# Reading a Nanobody Interface Through Its Mutations

The target was a hydrolase from the bacterium *Edaphobacter acidisoli*, possibly one domain of the full protein. The binder was a nanobody, a single antibody domain that usually meets its target through three loops, CDR1, CDR2 and CDR3. Residues in both proteins are numbered sequentially along the chains shown.

Target sequence: MTRPIDLRRTAHLCIDLQNGFVEKGAPVEVPAARDIIPTVNAISTAIRKSEAINIFVQFTLGSPDVQSWSNWFARMPESQRPQQERFLERGSHYHQLWPDLAVMPADLKVEKSRFSAFIPGASDLNELLKRRGLNTLIITGTLTNVCCESTARDAMQMNYRVIFIEDATAARTPAEHNAAIANMRSTFGEVLTAKHLIANLHAS

Starting nanobody: QVQLVESGGGLVQVGGSLRLSCVVSGSISSDSVMGWYRQAPGKRREMVADIDYKGETDYAGSVKGRFTISRDNAKKTSYLQMNNVKPEDTGVYYCRLISGFIYWGQGTQVTVSS

Co-folded model of the target and the binder:
Amino acid sequence: MTRPIDLRRTAHLCIDLQNGFVEKGAPVEVPAARDIIPTVNAISTAIRKSEAINIFVQFTLGSPDVQSWSNWFARMPESQRPQQERFLERGSHYHQLWPDLAVMPADLKVEKSRFSAFIPGASDLNELLKRRGLNTLIITGTLTNVCCESTARDAMQMNYRVIFIEDATAARTPAEHNAAIANMRSTFGEVLTAKHLIANLHAS
Amino acid sequence: QVQLVESGGGLVQVGGSLRLSCVVSGSISSDSVMGWYRQAPGKRREMVADIDYKGETDYAGSVKGRFTISRDNAKKTSYLQMNNVKPEDTGVYYCRLISGFIYWGQGTQVTVSS
Repeated sequence: MTRPIDLRRTAHLCIDLQNGFVEKGAPVEVPAARDIIPTVNAISTAIRKSEAINIFVQFTLGSPDVQSWSNWFARMPESQRPQQERFLERGSHYHQLWPDLAVMPADLKVEKSRFSAFIPGASDLNELLKRRGLNTLIITGTLTNVCCESTARDAMQMNYRVIFIEDATAARTPAEHNAAIANMRSTFGEVLTAKHLIANLHAS
Repeated sequence: QVQLVESGGGLVQVGGSLRLSCVVSGSISSDSVMGWYRQAPGKRREMVADIDYKGETDYAGSVKGRFTISRDNAKKTSYLQMNNVKPEDTGVYYCRLISGFIYWGQGTQVTVSS
């Protein structure tokens, strides 16, 4: 990492660590997600001790998304569509943040209805970031190669500084995880471990 | 496109045995996870067993010691050997594959009669 992190202008985006992604047997389970929870909690704890903020992002789908994102739902077998259309509705079990995820009252929450939190109309995230003068994003959560990578790549192109945490993100397979990390490292952001990140938070 | 085809379901007497098979068509990643889930009428779908590409297994407490999951990577097949079945084991059994996406089979009915 070539320059200090400006913590006053930094947000940690913890992406989609919800029951639907973490719980064994959940509709969109990421098996490795359970393994990263302690690491994500270490990051969010360190962030709370700094001038940076935590934003927990929840993937949220409802009836309007079935029509406005019909090409995604059409990829699913018909037998699976009723569940896939509803399991991430606001208030559902699978929509809730994972119980062991350390979320505190001062932390912020944001919903999104696409893989990237920066798709127009999909989230209030960009407005929140701009209103608070934030220009640096630390990315953790699931999936490394889907919501995390999509959000990070859009953020980079919108001129956010992107710090992607390789051991606090998880994909369904190691091959997909490693491919996403390679893309991030080569072009779209700075890739750190949680240990390296936390050391940099203390030094600034 | 990846497809999962279950077979081996049916009627089985309490204390009996049944073997379920799930054949995967298409490419499987080298780090895939295969599993079996079940759903009784009016209940949530629950995990029964899973097995990763290396053969490491996990089981629901209710089936430990009675059910065995295995896989044959050359045949792209997972098996669920159900021994000493109980009435509680009645339900629709679904094969699941985690290989980039999560894929589900159509389900096969297992009915345990007394």

Structures and outcomes alike were computed: every verdict reports how a structure prediction model saw the interface, and none was measured in a laboratory. The model could not place the starting design reliably on the target, so none of its contacts could be named. In each trial, mutations were made in the parent, meaning the best design so far.

## Trial 1: D31T and R96H

The first trial replaced the binder's D31, an acid in CDR1, with threonine, and R96, a long basic residue in CDR3, with histidine. Neither old residue had a dependable contact in the model.

The binder was changed by D31T and R96H, and what followed for predicted binding was impairment. The variant had no reliable pose either, so the contacts could not explain the result or divide it between the mutations. The starting design remained the parent.

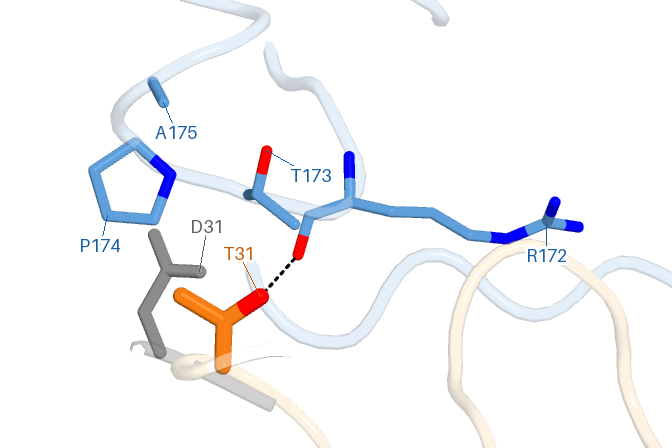
D31T in the binder, with the old side chain in gray, the new one in orange and target residues R172, T173, P174 and A175 in blue. These views use one predicted model apiece and draw its polar contacts as dashes; the text counts only contacts that most of the models share.

## Trial 2: I98Y and G100K

Both mutations fell in CDR3. I98Y exchanged an oily side chain for a larger aromatic one with a hydroxyl, and G100K put a long, positively charged chain where glycine had none. The parent's contacts here were still unknown.

For the I98Y and G100K variant, predicted affinity relative to the parent fell. Again no trustworthy pose emerged, so the cause stayed open, and the parent was kept.

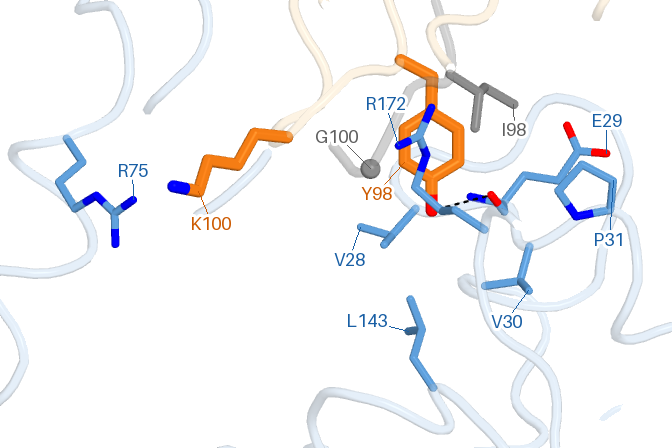
I98Y and G100K in the binder, near target residues including E29, P31, R75 and R172.

## Trial 3: D31Y and R96H

This trial returned to D31 with a bulky aromatic, tyrosine, and again paired it with R96H. As before, the parent offered no readable contacts at either position.

Versus the parent, the D31Y and R96H variant was predicted to be the weaker binder. R96H was common to this trial and the first, but it was never tested alone, so neither mutation could be singled out. The parent did not change.

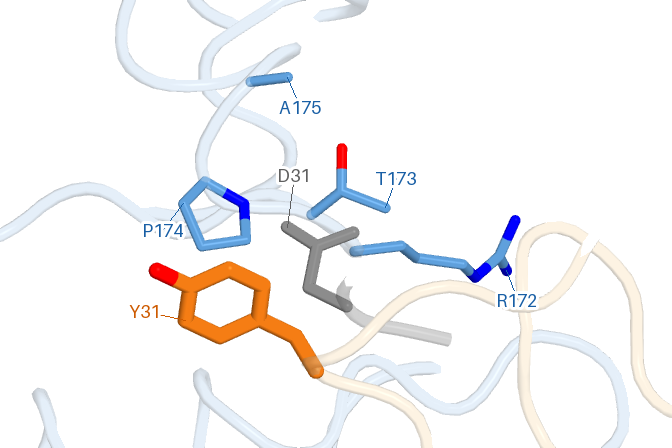
D31Y in the binder, with target residues R172, T173, P174 and A175.

## Trial 4: D31Q

Here D31 changed alone. Glutamine is one carbon longer than aspartate and carries no charge, but it keeps a polar tip.

Under D31Q, predicted affinity for the target went up by a large margin, and the variant became the new parent. The complex could now be placed: the binder's Q31 lay against the target's T173 and P174, and its side chain hydrogen-bonded to the backbone of A175. The extra length probably helped the polar tip reach that backbone.

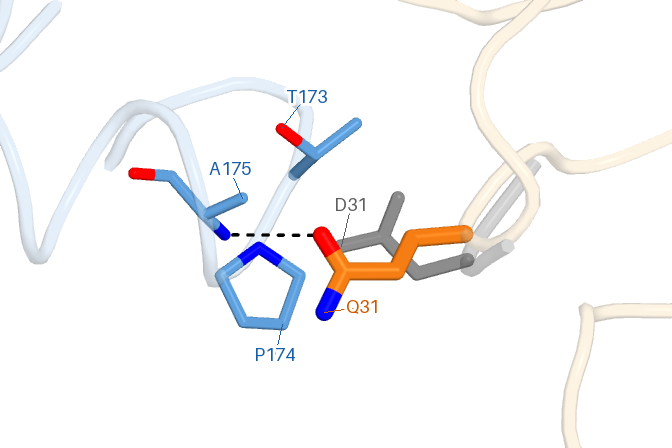
D31Q in the binder, beside target residues T173, P174 and A175.

## Trial 5: I102M

With a pose in hand, old contacts could be read. The binder's I102, in CDR3, nestled against the target's V28, E29 and R172. Methionine is also oily, but longer and more flexible.

Relative to the parent, I102M greatly weakened the predicted association with the target. The reliable pose disappeared, and the parent was retained. Methionine's different shape may have suited this spot poorly, though without a pose that remains a guess.

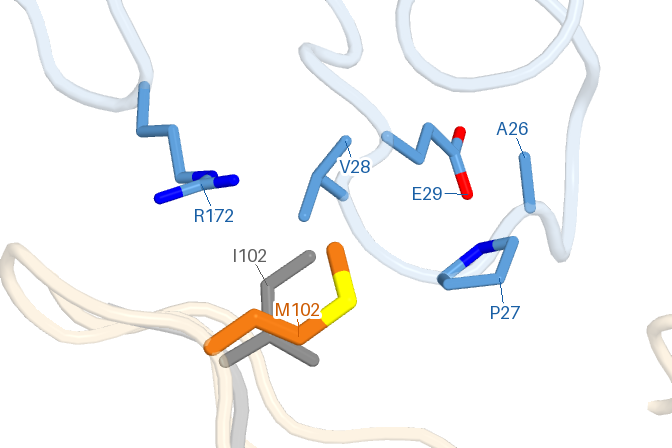
I102M in the binder, near target residues A26, P27, V28, E29 and R172.

## Trial 6: D58E and S99H

In CDR2, the binder's D58 formed a salt bridge with the target's K24. In CDR3, S99 only grazed R172, T173 and E176. D58E kept the acid but lengthened it, while S99H introduced a bulkier ring.

So here was the deal with the D58E and S99H variant: it was predicted to bind the target worse, and the parent stood. E58 kept the salt bridge and also rested on K24, and H99 made the same light contacts as serine. Elsewhere, the binder's R96 lost its contact with G25 and its hydrogen bond to the backbone of A26, a likely part of the cost. Which mutation caused that loss was unclear.

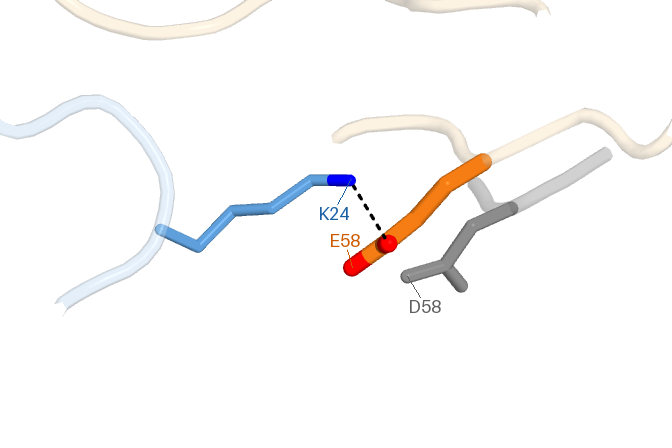
D58E in the binder, facing target residue K24.

## Trial 7: Q31E

The binder's Q31 touched T173 and P174 and hydrogen-bonded to the backbone of A175. Glutamate has nearly the same shape, but with a negative charge.

The binder was changed by Q31E, and what followed for predicted binding was no net effect. E31 reproduced all of those contacts, which probably explains the tie, although the binder's Y37 lost a hydrogen bond to the backbone of G25. The parent kept Q31.

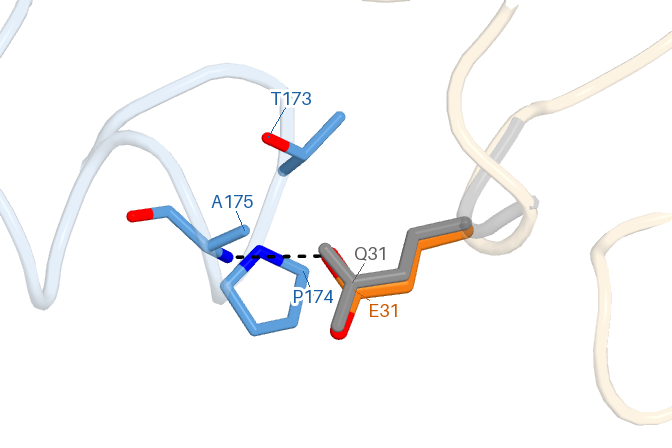
Q31E in the binder, beside target residues T173, P174 and A175.

## Trial 8: I98V

The binder's I98 sat against the target's P31 and R172. Valine is equally oily and one carbon smaller.

For the I98V variant, predicted affinity relative to the parent stayed level. V98 met the same two residues, so this spot apparently tolerated a slightly smaller oily side chain. The parent kept I98.

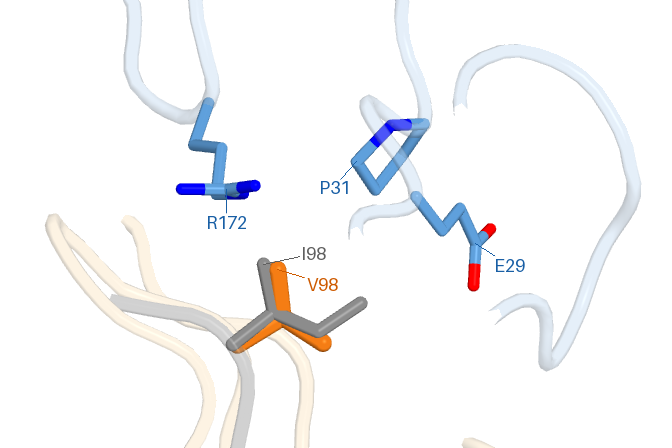
I98V in the binder, near target residues E29, P31 and R172.

## Trial 9: G100Y

The binder's G100, lacking a side chain, contributed only a hydrogen bond from its backbone to the target's R172. Tyrosine offered a large aromatic ring.

Versus the parent, the G100Y variant was predicted to be the stronger binder, and it became the new parent. The backbone hydrogen bond survived, and Y100 now also covered E176. Nearby, the binder's F101 gained contact with M76, and Y103 with P77. The added surface was the likely source of the gain.

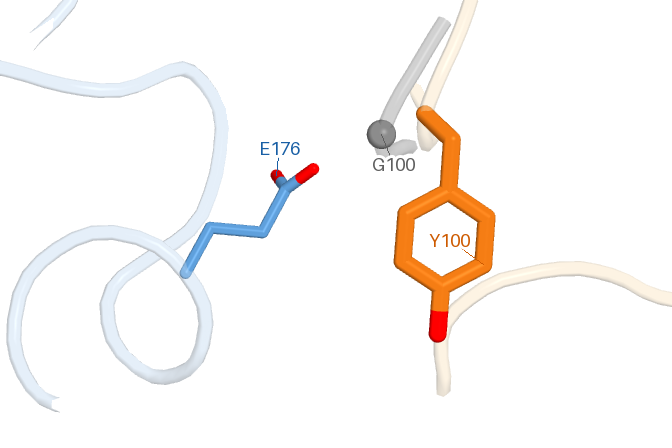
G100Y in the binder, with target residue E176.

## Trial 10: S99E

The binder's S99 lightly brushed R172 and T173. Glutamate was longer and negatively charged, which might seem suited to a nearby arginine.

Under S99E, predicted affinity for the target went down, and the parent was unchanged. E99 made only a slight contact with R172 and no salt bridge, so its charge apparently went unrewarded.

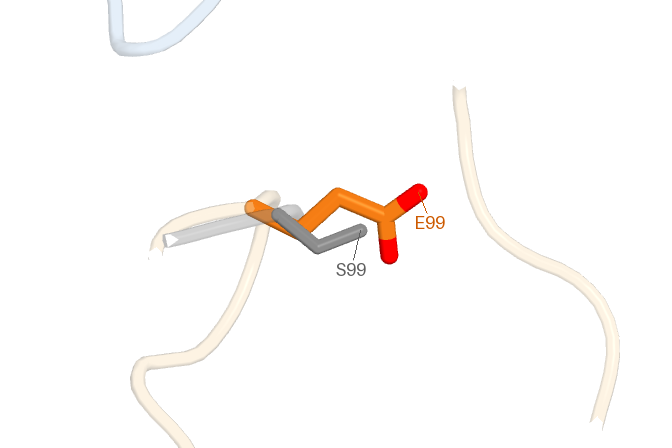
S99E in the binder, with no target residue close enough to be drawn.

## Trial 11: R96T and Y103K

The binder's R96 was busy: it lay on G25, hydrogen-bonded to the backbone of A26 and formed a salt bridge with E29. Y103 rested on P77. R96T removed both length and charge, while Y103K replaced an aromatic ring with a flexible basic chain.

Relative to the parent, R96T and Y103K together greatly weakened the predicted association with the target. No dependable pose remained, and the parent was kept. Threonine could not have supplied R96's salt bridge, a plausible cause, but the two mutations were not separated.

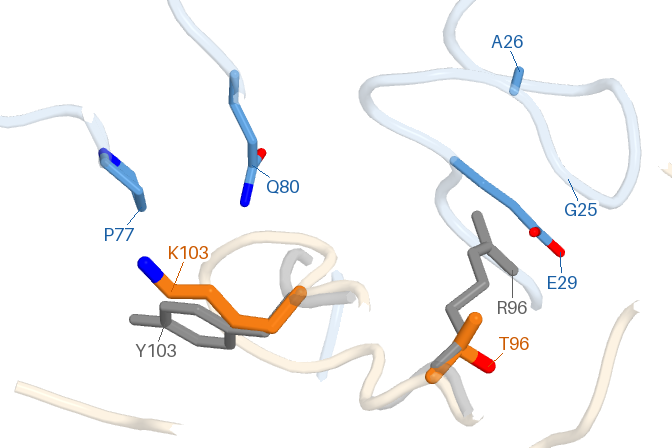
R96T and Y103K in the binder, laid onto the parent's pose, near target residues G25, A26, E29, P77 and Q80.

## Trial 12: Q31E and Y103R

Q31E returned, now alongside Y103R. The parent's Q31 touched T173, P174 and A175, with a hydrogen bond to the backbone of A175, and its Y103 sat on P77.

So here was the deal with the Q31E and Y103R variant: it was predicted to bind the target better, and it became the new parent. E31 kept the hydrogen bond and its contacts with T173 and P174. R103 still covered P77, while F101 lost M76. Q31E alone had been neutral in an earlier parent, which pointed towards Y103R or the pairing, but the contacts showed no clear source for the gain.

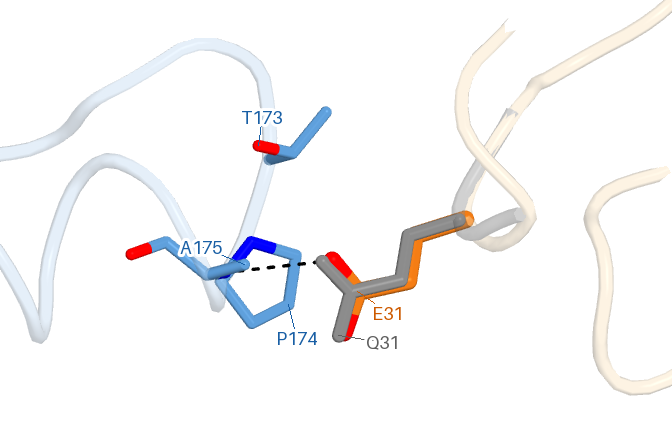
Q31E in the binder, beside target residues T173, P174 and A175.

## Trial 13: V33T

The binder's V33, in CDR1, had no steady contact with the target. Threonine is similar in size but more polar.

The binder was changed by V33T, and what followed for predicted binding was no net effect. T33 made no steady contact either, consistent with a position outside the working interface. The parent kept V33.

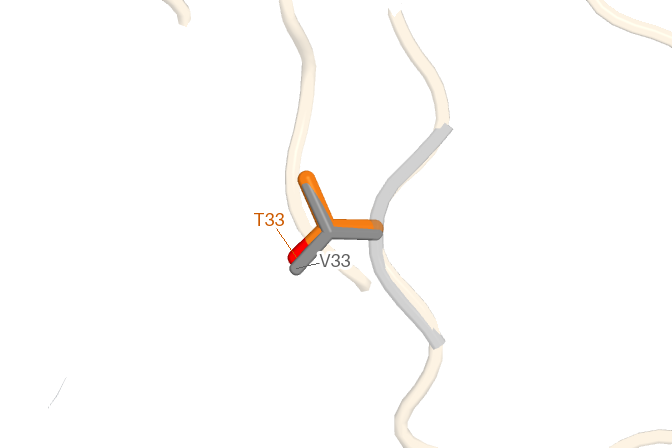
V33T in the binder, with no target residue close enough to be drawn.

## Trial 14: I98E

In this parent, the binder's I98 touched E29, P31 and R172. Glutamate replaced its oily side chain with a charged one.

For the I98E variant, predicted affinity relative to the parent fell sharply. The reliable pose was lost, and the parent stayed. A negative charge probably fitted poorly in an oily contact that also bordered the target's own acid, E29.

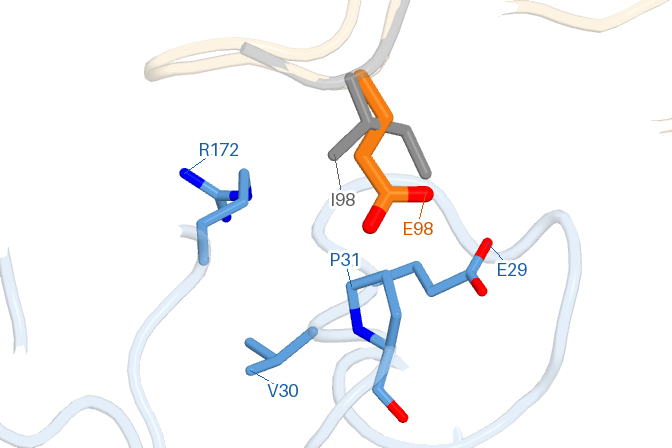
I98E in the binder, laid onto the parent's pose, near target residues E29, V30, P31 and R172.

## Trial 15: R103T

The binder's R103 lay along P77. Threonine is much shorter and uncharged.

Versus the parent, the R103T variant was predicted to be the weaker binder, so R103 remained. T103 lost P77 and only skimmed Q80, probably because it was too short, and E31 also lost its contact with T173.

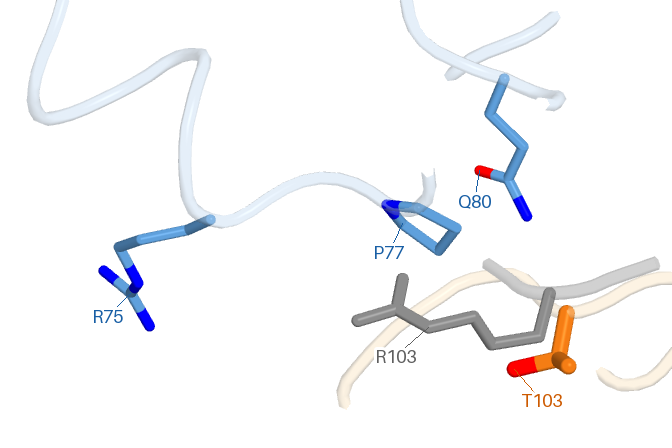
R103T in the binder, near target residues R75, P77 and Q80.

## Trial 16: S99D

S99 still made only light contact with R172 and T173. Aspartate brought a negative charge on a shorter side chain than glutamate's.

Under S99D, predicted affinity for the target went down, and the parent kept its serine. D99 skimmed R172, T173 and E176. Placing an acid near the target's acidic E176 may have been unfavorable, though the contacts alone did not settle it.

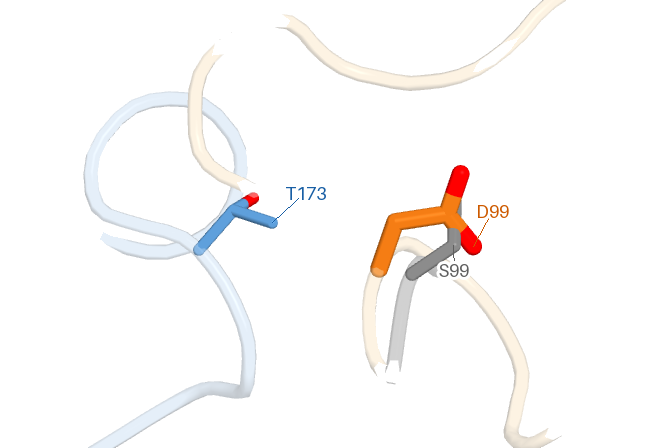
S99D in the binder, near target residue T173.

## Trial 17: Y100W and I102V

The binder's Y100 covered E176 and hydrogen-bonded through its backbone to R172. I102 touched V28 and E29, with a backbone hydrogen bond to Q80. The mutations brought a larger aromatic and a smaller oily residue.

Relative to the parent, Y100W and I102V did not alter the predicted association with the target. W100 kept both of its predecessor's contacts. V102 lost E29 and the Q80 hydrogen bond but met P27, V28 and R172, so gains and losses may have balanced. The parent stood.

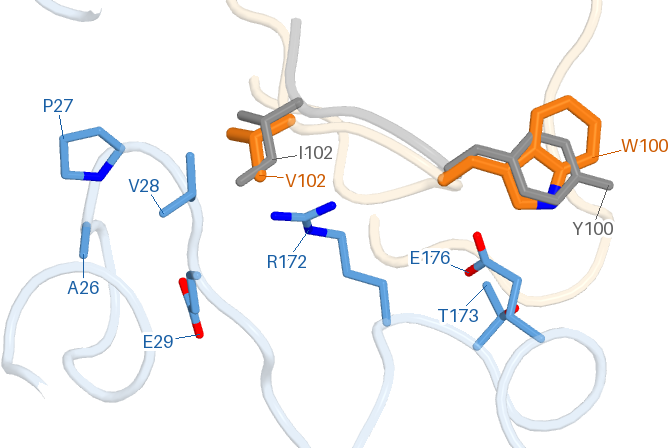
Y100W and I102V in the binder, near target residues including P27, V28, E29, R172 and E176.

## The best design

The best design overall was the variant from trial 12, carrying E31, Y100 and R103. It was predicted to bind far better than the starting design, with a confidently modelled interface.

Final nanobody: QVQLVESGGGLVQVGGSLRLSCVVSGSISSESVMGWYRQAPGKRREMVADIDYKGETDYAGSVKGRFTISRDNAKKTSYLQMNNVKPEDTGVYYCRLISYFIRWGQGTQVTVSS

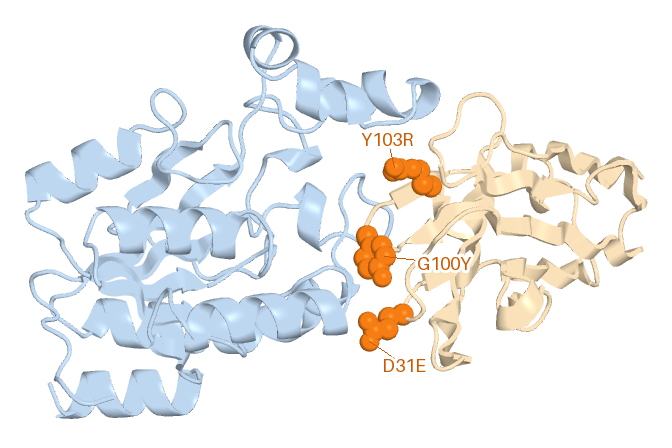
The whole final complex, with the target in pale blue, the binder in pale orange and the side chains that differ from the start as orange spheres.

## What this target wants from a binder

The predictions favored a long polar side chain at binder position 31, where glutamine or glutamate could reach the backbone of the target's A175. Threonine and tyrosine fared worse there, but always alongside R96H.

In CDR3, they favored keeping arginine at 96, which met G25, A26 and E29. Every variant that replaced it did worse, though always with a second mutation. Position 98 called for a compact oily residue, isoleucine or valine, and a charge there was strongly disfavored. Position 102 favored isoleucine over methionine, while valine was tolerated alongside W100. An aromatic at 100 helped cover E176: tyrosine beat glycine, and tryptophan held level when paired with I102V. At 103, arginine was favored over threonine for covering P77, but its advantage over tyrosine was seen only together with Q31E.

In CDR2, D50 and D58 both formed salt bridges with the target's K24, which argued for keeping acids there. Glutamate at 58 preserved its bridge, but its effect was never separated from that of S99H. Position 99 was best left as a small serine, since both acids tried there were predicted to weaken binding. Position 33 seemed to matter little.

The broader lesson was to match each part of the surface: acids for K24, a long base near E29, compact oily residues around V28 and P31, and a polar side chain able to reach A175. The predictions disfavored charge in the oily contacts and short side chains where reach was needed.